# Fitting a nanobody to an HPt domain

A methionine, flexible and oily, sits beside a phenylalanine on one helix of our target, an HPt domain-containing protein. What should a nanobody offer such a surface?

Target: MSKEETKIDVLLTTLWDRNLPLLRERLDTLDRAAAAAASGGHLPETLRSDALGIAHKLSGSLGMFGRHRGTEIAREMEAILRDMAPTDLPRLAVLAAELRSAVFPEG

Starting nanobody: EVQLVESGGGLVQPGGSLRLSCAASGFDFEYYAMSWVRQAPGKGLEWVATIVWDGSLSDYVDSVQGRFTISRDNAKKSLYLQMNSLRAEDTAVYYCARIKHNISGRRVDMDKRGQGTLVTVSS

Co-folded model of the target and the binder:
């Protein structure tokens, strides 16, 4: 990498490392929302609203880190959490697992 | 659709100042690192500065360090470059760019760029 690319890489890597705990917490919140949604009507509004906001933020931010599949998954989760169609709710758990894999492909 | 529109360029004497602006739309600006890059006549693109999404970290190419300041206003979806102590070698078309970083491969890509604004530094 060039000197300039190295400077940008250091900035973005620093930002990624600083945000890893928050990112994991956000993914855990999405998992909790998906599990609650599977329980039919046991998804508290505060958890749904938090999860919706998280999905929205991830759909906007994951592209910066090259996680384009993660962006697509986050957008689908956002739509399901917004609309809450009963036939779509079971899909949230599948999407949450796929999102975690897309964000952390090495495990 | 993603759009980046630069403005604020013009003709200025050496030692002068200019402030460039970039208006962003069509994406969640507040989640992206942003850069200024420039292209002098007949030359390739040169990185100038980068700022992370929340403005907490920034860095510059050595030739502009101490003279240029990158900043952003996420509420206005705008990126700025304050250029002071301008020199003839700063003459270029300046572009606002959205930055993508592949953390696994440690690669930095510009995936969107505006049409640019011309800065001419001449006596």
């Amino acid at each position: 990498m060039s000197k300039e690319e190295t400077k940008i890489d250091v900035l973005l890597t620093t930002l990624w490392d600083r945000n890893l705990p928050l990112l994991r917490e956000r993914l855990d919140t999405l998992d909790r929302a998906a599990a609650a949604a599977a329980s039919g009507g046991h998804l508290p509004e505060t958890l749904r609203s938090d999860a919706l906001g998280i999905a929205h933020k991830l759909s906007g931010s994951l592209g910066m880190f090259g996680r384009h599949r993660g962006t697509e998954i986050a957008r689908e989760m956002e739509a399901i959490l917004r609309d809450m169609a009963p036939t779509d709710l079971p899909r949230l758990a599948v999407l949450a697992a796929e999102l975690r894999s897309a964000v952390f492909p090495e495990g | 659709e993603v759009q980046l529109v630069e403005s604020g360029g013009g003709l200025v004497q050496p030692g002068g100042s200019l402030r460039l602006s970039c208006a962003a739309s069509g994406f969640d600006f507040e989640y992206y690192a942003m850069s200024w890059v420039r292209q002098a006549p007949g030359k390739g693109l040169e990185w100038v500065a980068t700022i992370v999404w929340d403005g907490s970290l920034s860095d510059y190419v050595d030739s502009v360090q101490g003279r240029f300041t990158i900043s952003r206003d996420n509420a206005k979806k705008s990126l700025y470059l304050q250029m002071n102590s301008l020199r003839a070698e700063d003459t270029a078309v300046y572009y606002c760019a959205r930055i993508k970083h592949n953390i696994s491969g440690r690669r930095v890509d510009m995936d969107k760029r505006g049409q640019g604004t011309l800065v001419t530094v001449s006596s």

All structures and binding effects here are computed, and only experiments could confirm them. Each step mutates the parent sequence, the best nanobody so far. Numbering is sequential along each chain.

## Leu57→Ile

Problem: Should Leu57→Ile go into affinity maturation?

Solution: No; it is predicted to undermine binding. The mutation moves a CDR2 side chain's branch closer to the backbone, but neither version docks reliably, so contacts cannot tell us why this hurts.

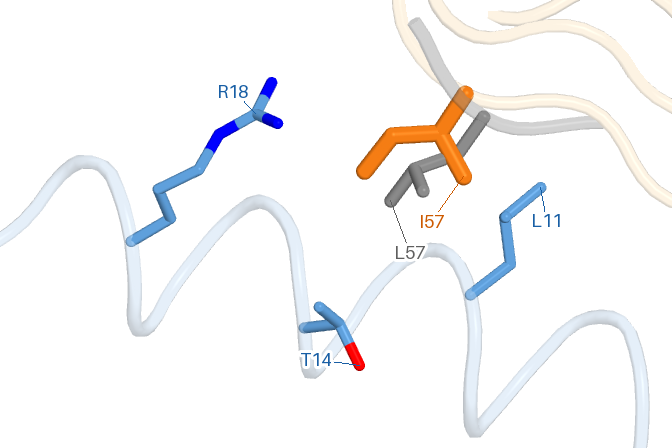
Leu57→Ile, with the old side chain gray, the new one orange, and target Leu11, Thr14 and Arg18 blue. These views use one predicted model apiece and draw its polar contacts as dashes; the discussion ignores those that don't recur across predictions.

## Thr50→Pro

Problem: Is binding better after Thr50→Pro, or not?

Solution: Not better; predicted binding is about the same, so Thr50 stays. Proline restricts the CDR2 backbone, but the binding geometry remains uncertain.

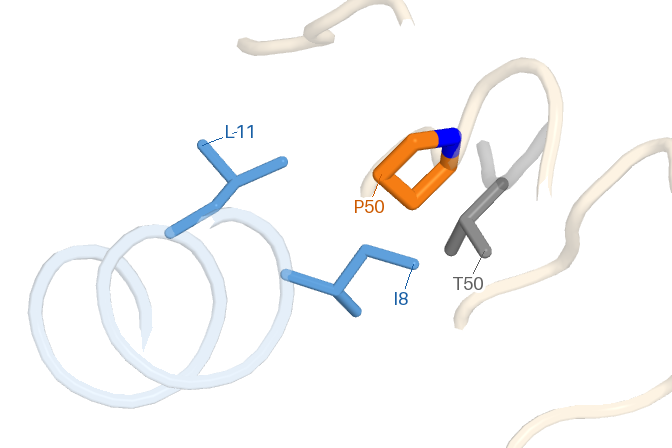
Thr50→Pro, with target Ile8 and Leu11.

## Tyr31→His + Val52→Ile

Problem: What is the effect of Tyr31→His + Val52→Ile?

Solution: Negative, by prediction. A CDR1 ring shrinks and a CDR2 side chain grows, with no trustworthy structure to explain the loss.

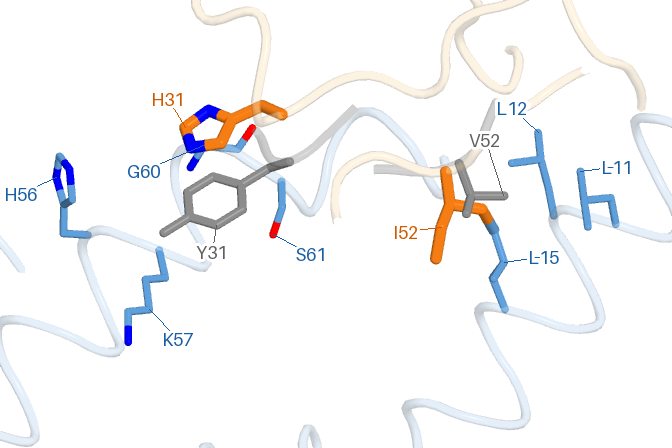
Tyr31→His + Val52→Ile, with target Leu11, Leu15, Gly60 and Ser61.

## Lys100→Glu + Asn102→Met

Problem: Might the Lys100→Glu + Asn102→Met variant bind more poorly?

Solution: No; similar binding is expected. CDR3 reverses one charge and trades an amide for a hydrophobic chain without settling onto the target. Neither mutation is kept.

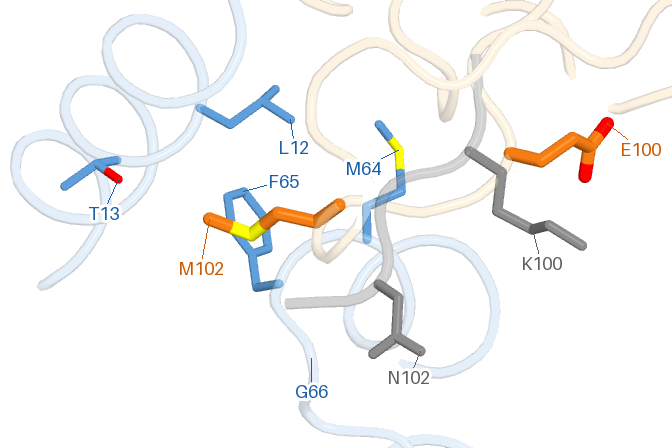
Lys100→Glu + Asn102→Met, the old binder overlaid on the new pose, with target Met64 and Phe65.

## Val52→Trp + Ile99→Met

Problem: Is this binder improved by Val52→Trp + Ile99→Met?

Solution: It appears not; computed binding worsens. CDR2 gains bulk and CDR3 a more flexible side chain, but their placement is too uncertain to interpret.

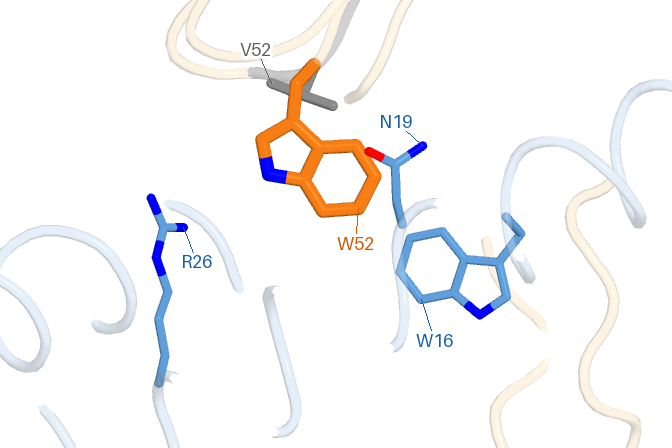
Val52→Trp, the old binder overlaid on the new pose, with target Trp16, Asn19 and Arg26.

## Ala33→Ile + Ser56→Leu

Problem: Should we carry Ala33→Ile + Ser56→Leu forward?

Solution: No; predicted binding suffers. Adding hydrophobic bulk to CDR1 and CDR2 yields no dependable complex, leaving the cause open.

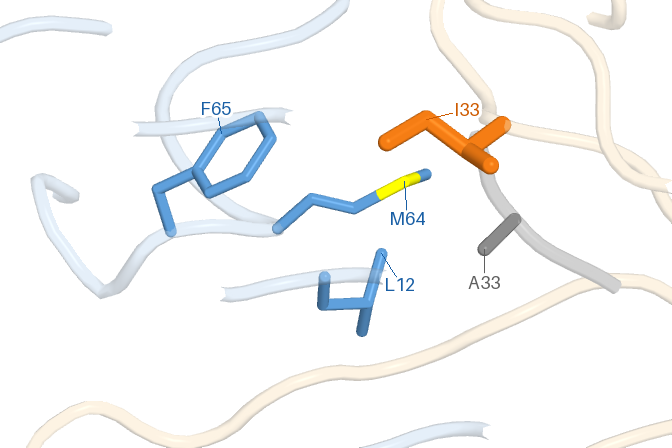
Ala33→Ile, with target Leu12, Met64 and Phe65.

## Leu57→Tyr + Arg106→Glu

Problem: Is binding better after Leu57→Tyr + Arg106→Glu?

Solution: No, it is modelled as worse. CDR2 gains an aromatic ring and CDR3 flips a charge, again without credible contacts. The starting nanobody remains the parent sequence.

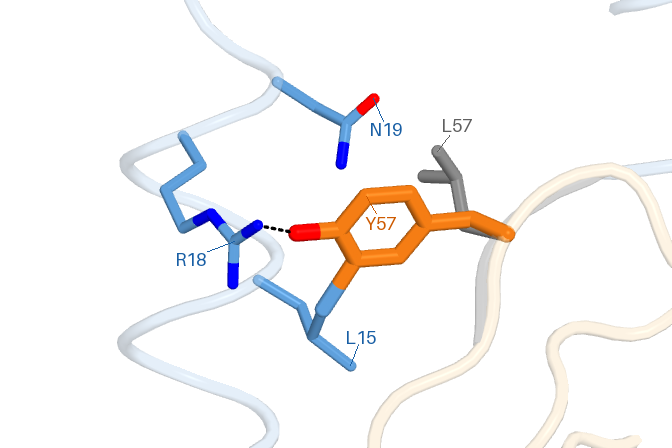
Leu57→Tyr, the old binder overlaid on the new pose, with target Leu15, Arg18 and Asn19.

## His101→Tyr

Problem: How does His101→Tyr affect binding?

Solution: Positively, the prediction says, and this becomes the parent sequence. A well-defined complex now appears. In CDR3, Tyr101 hydrogen-bonds to target Asp9, rests against target Asp9, Leu12, Thr13 and Phe65, and shares a backbone hydrogen bond with target Met64. Tyrosine plausibly suits this mixed patch by offering a ring to the hydrophobic residues and a hydroxyl to the acid.

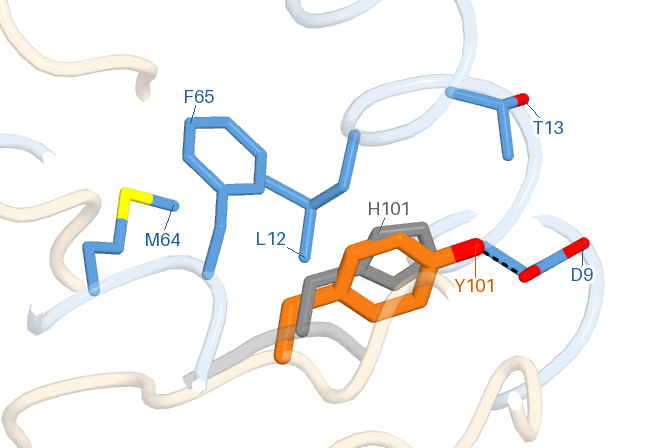
His101→Tyr, with target Asp9, Leu12, Thr13, Met64 and Phe65.

## Tyr32→Arg + Trp53→Leu

Problem: Might Tyr32→Arg + Trp53→Leu weaken binding?

Solution: No; better binding is expected, and both are kept. In CDR1, Arg32 only grazes target Met64, where tyrosine packed. In CDR2, Leu53 retains target Met64 and Phe65 but gives up Leu15 and Ser61.

Elsewhere, binder Thr50 and Leu57 gain packing against target Ile8 and Leu15, respectively. Yet CDR3 loses contacts, and binder Asp109 approaches the like-charged target Glu5. Perhaps the nanobody seats better overall, but the contacts don't clearly explain the gain, and neither mutation is tested alone.

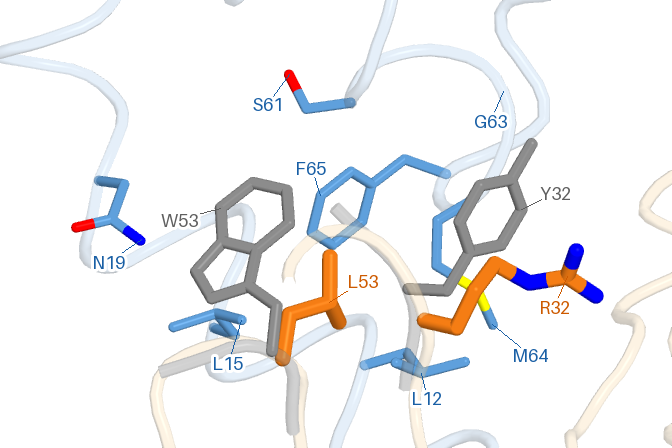
Tyr32→Arg + Trp53→Leu, with target Leu15, Ser61, Met64 and Phe65.

## Tyr101→Phe + Val108→Ile

Problem: Does Tyr101→Phe + Val108→Ile improve the binder?

Solution: It appears not; predicted binding falls sharply. In the parent sequence, Tyr101 hydrogen-bonds to target Asp9, while Val108, also in CDR3, contacts target Glu5 and Ile8. The variant no longer docks convincingly. The missing hydroxyl is a reasonable suspect, though the larger isoleucine may contribute.

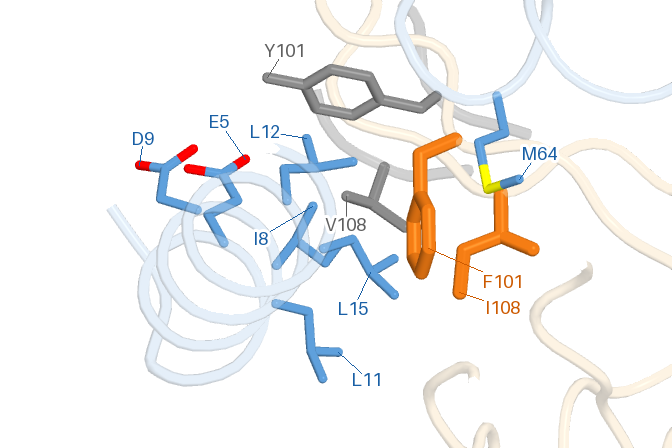
Tyr101→Phe + Val108→Ile, with target Glu5, Ile8, Asp9 and Leu12.

## Ser56→Tyr

Problem: Does Ser56→Tyr belong in affinity maturation?

Solution: No; it severely undermines computed binding. CDR2's Ser56 hydrogen-bonds to target Arg18, whereas the tyrosine variant has no reliable placement. Both residues carry a hydroxyl, so size is the likelier difficulty.

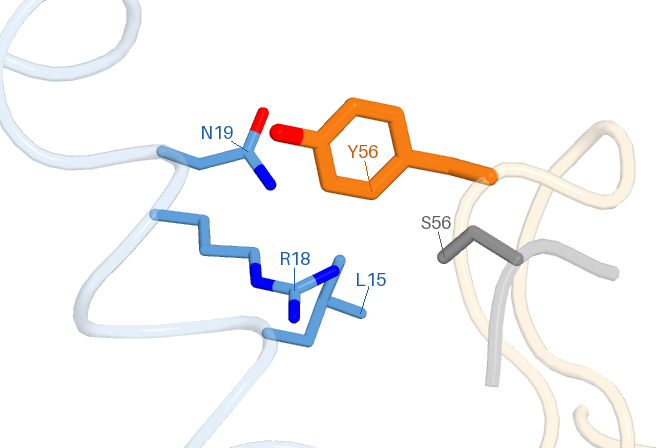
Ser56→Tyr, with target Leu15, Arg18 and Asn19.

## Gly105→Thr + Met110→Phe

Problem: Is binding better after Gly105→Thr + Met110→Phe, or not?

Solution: Far better, by prediction, and both CDR3 mutations join the parent sequence. Phe110 lies against target Ile8, where methionine made no lasting contact. Binder position 105 holds no steady contact before or after.

Binder Leu53 swaps target Phe65 for Leu15, binder Ile103 reaches target Thr13, and binder Tyr101 gains a backbone hydrogen bond with target Gly66. The close approach of binder Asp109 to target Glu5 also disappears. A ring covering an isoleucine is an attractive explanation, but threonine could help by shaping the loop.

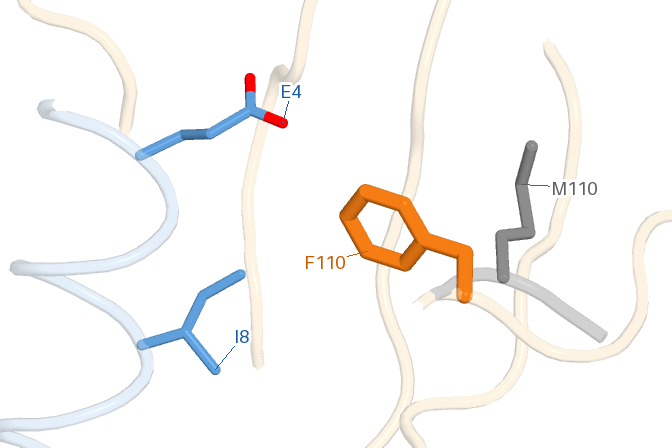
Met110→Phe, with target Glu4 and Ile8.

## Arg32→Thr + Ser104→Tyr

Problem: Briefly, what is the effect of Arg32→Thr + Ser104→Tyr?

Solution: Strongly negative, as modelled. Binder position 32 merely brushes target Met64 either way. In CDR3, Tyr104 leans on target Pro105, abandoning serine's hydrogen bond to target Arg67. That loss may matter most, and a new salt bridge from binder Asp54 to target Arg18 does not rescue the pair.

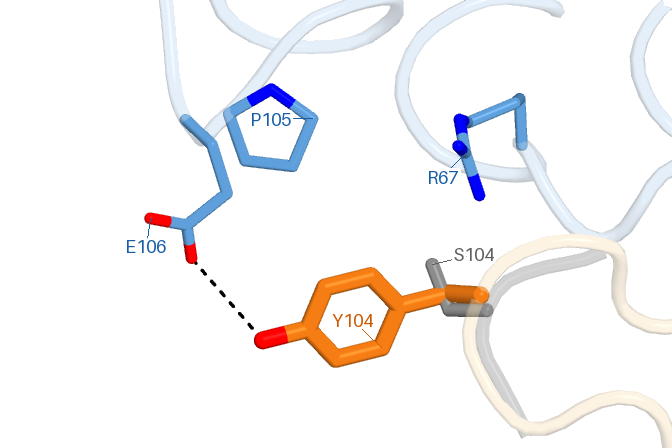
Ser104→Tyr, with target Arg67, Pro105 and Glu106.

## Ser104→Asp

Problem: Might the Ser104→Asp variant bind more poorly?

Solution: No; expected binding is similar. A salt bridge replaces the hydrogen bond to target Arg67, suggesting that either polar partner serves. The cost of stripping water from aspartate may offset its charge attraction. Ser104 stays.

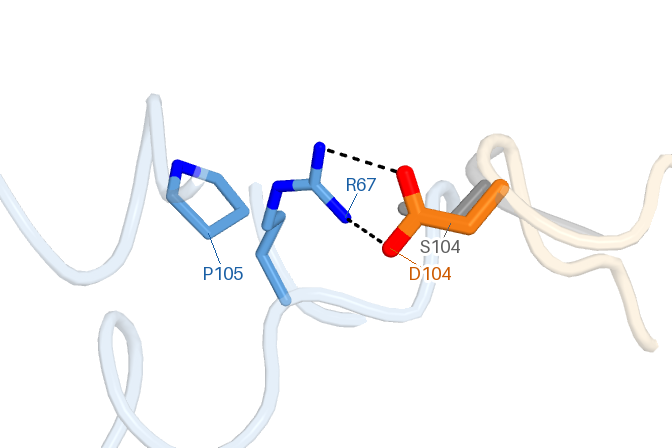
Ser104→Asp, with target Arg67 and Pro105.

## Val52→Thr + Ile103→Val

Problem: Is the binder improved by Val52→Thr + Ile103→Val?

Solution: Apparently not; predicted binding worsens. Binder Thr52 still meets target Leu11 and Leu15, but brings a hydroxyl to oily neighbours. Binder Val103 still touches target Phe65, yet loses isoleucine's backbone hydrogen bond to it and the packing against target Thr13 and Trp16. Either mutation could be responsible.

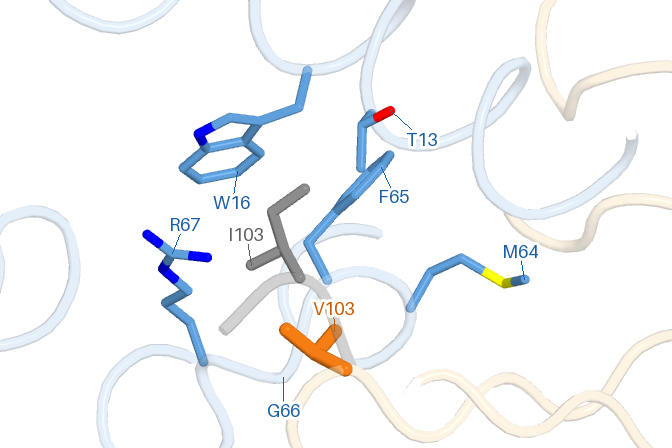
Ile103→Val, with target Thr13, Trp16 and Phe65.

## Leu57→Gly + Asn102→Trp

Problem: Should Leu57→Gly + Asn102→Trp go forward?

Solution: No; computed binding drops steeply. Binder Leu57 covers target Thr14, Leu15 and Arg18, whereas glycine scarcely reaches target Leu11. Binder Trp102 sits more firmly on target Gly66 than asparagine did, and binder Lys100 gains target His68, but other CDR3 contacts with target Thr13 and Met64 vanish. The lost packing probably outweighs the gains.

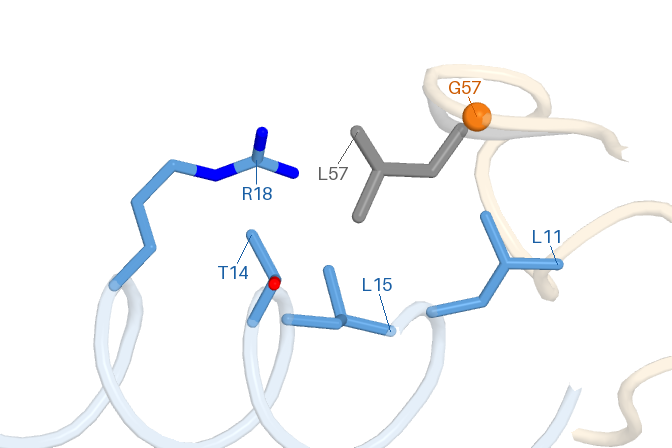
Leu57→Gly, with target Leu11, Thr14, Leu15 and Arg18.

## Ser104→Val

Problem: Is binding better after Ser104→Val?

Solution: No, it is predicted to be much worse. Valine only skims target Arg67 and Pro105, and its side chain cannot replace serine's hydrogen bond. Binder Leu57 also loses target Arg18, but that happens with the tolerated aspartate too. The likelier cause is the missing polar link to target Arg67, which also fits the tyrosine variant.

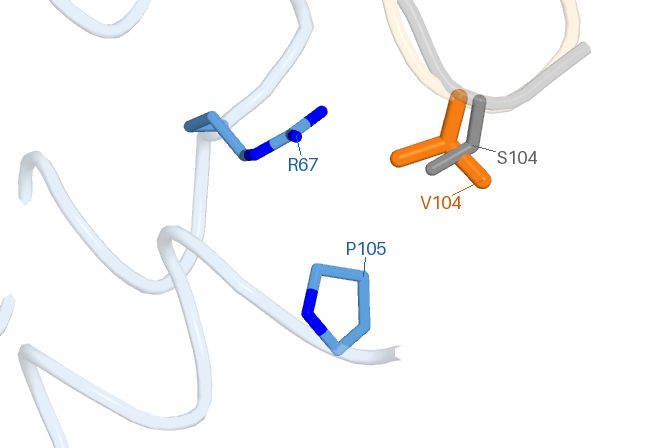
Ser104→Val, with target Arg67 and Pro105.

## What this target wants

The best design carries Tyr32→Arg + Trp53→Leu + His101→Tyr + Gly105→Thr + Met110→Phe. It has a confidently modelled interface and is predicted to bind far better than the start.

Final nanobody: EVQLVESGGGLVQPGGSLRLSCAASGFDFEYRAMSWVRQAPGKGLEWVATIVLDGSLSDYVDSVQGRFTISRDNAKKSLYLQMNSLRAEDTAVYYCARIKYNISTRRVDFDKRGQGTLVTVSS

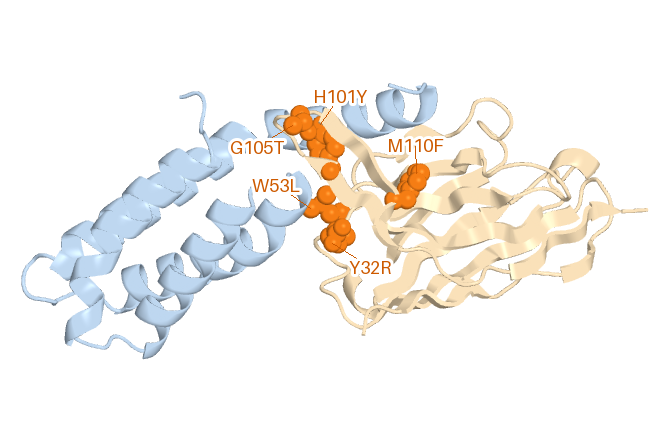
The final complex, target pale blue and binder pale orange, with side chains that differ from the start as orange spheres.

The predictions favor hydrophobic cover for the target's helices. Binder Phe110, Ile99 and framework Trp47 gather around target Ile8; binder Val52, Leu53 and Leu57 cover target Leu15; and binder Ile103 spans target Thr13, Trp16 and Phe65. Our opening methionine, target Met64, meets binder Ala33, Leu53 and Ile99.

They also favor polar partners for the target's charges: tyrosine at binder position 101 for target Asp9, and serine or aspartate at 104 for target Arg67. Modelled salt bridges join binder Arg106 to target Asp9, and binder Asp59 and Asp62 to target Lys7.

In the binder, the predictions argue against tyrosine at 56, isoleucine at 57 and valine at 104. Less directly, paired mutations warn against removing the hydroxyl at 101, shortening 57 or 103, replacing Val52, or putting tyrosine at 104.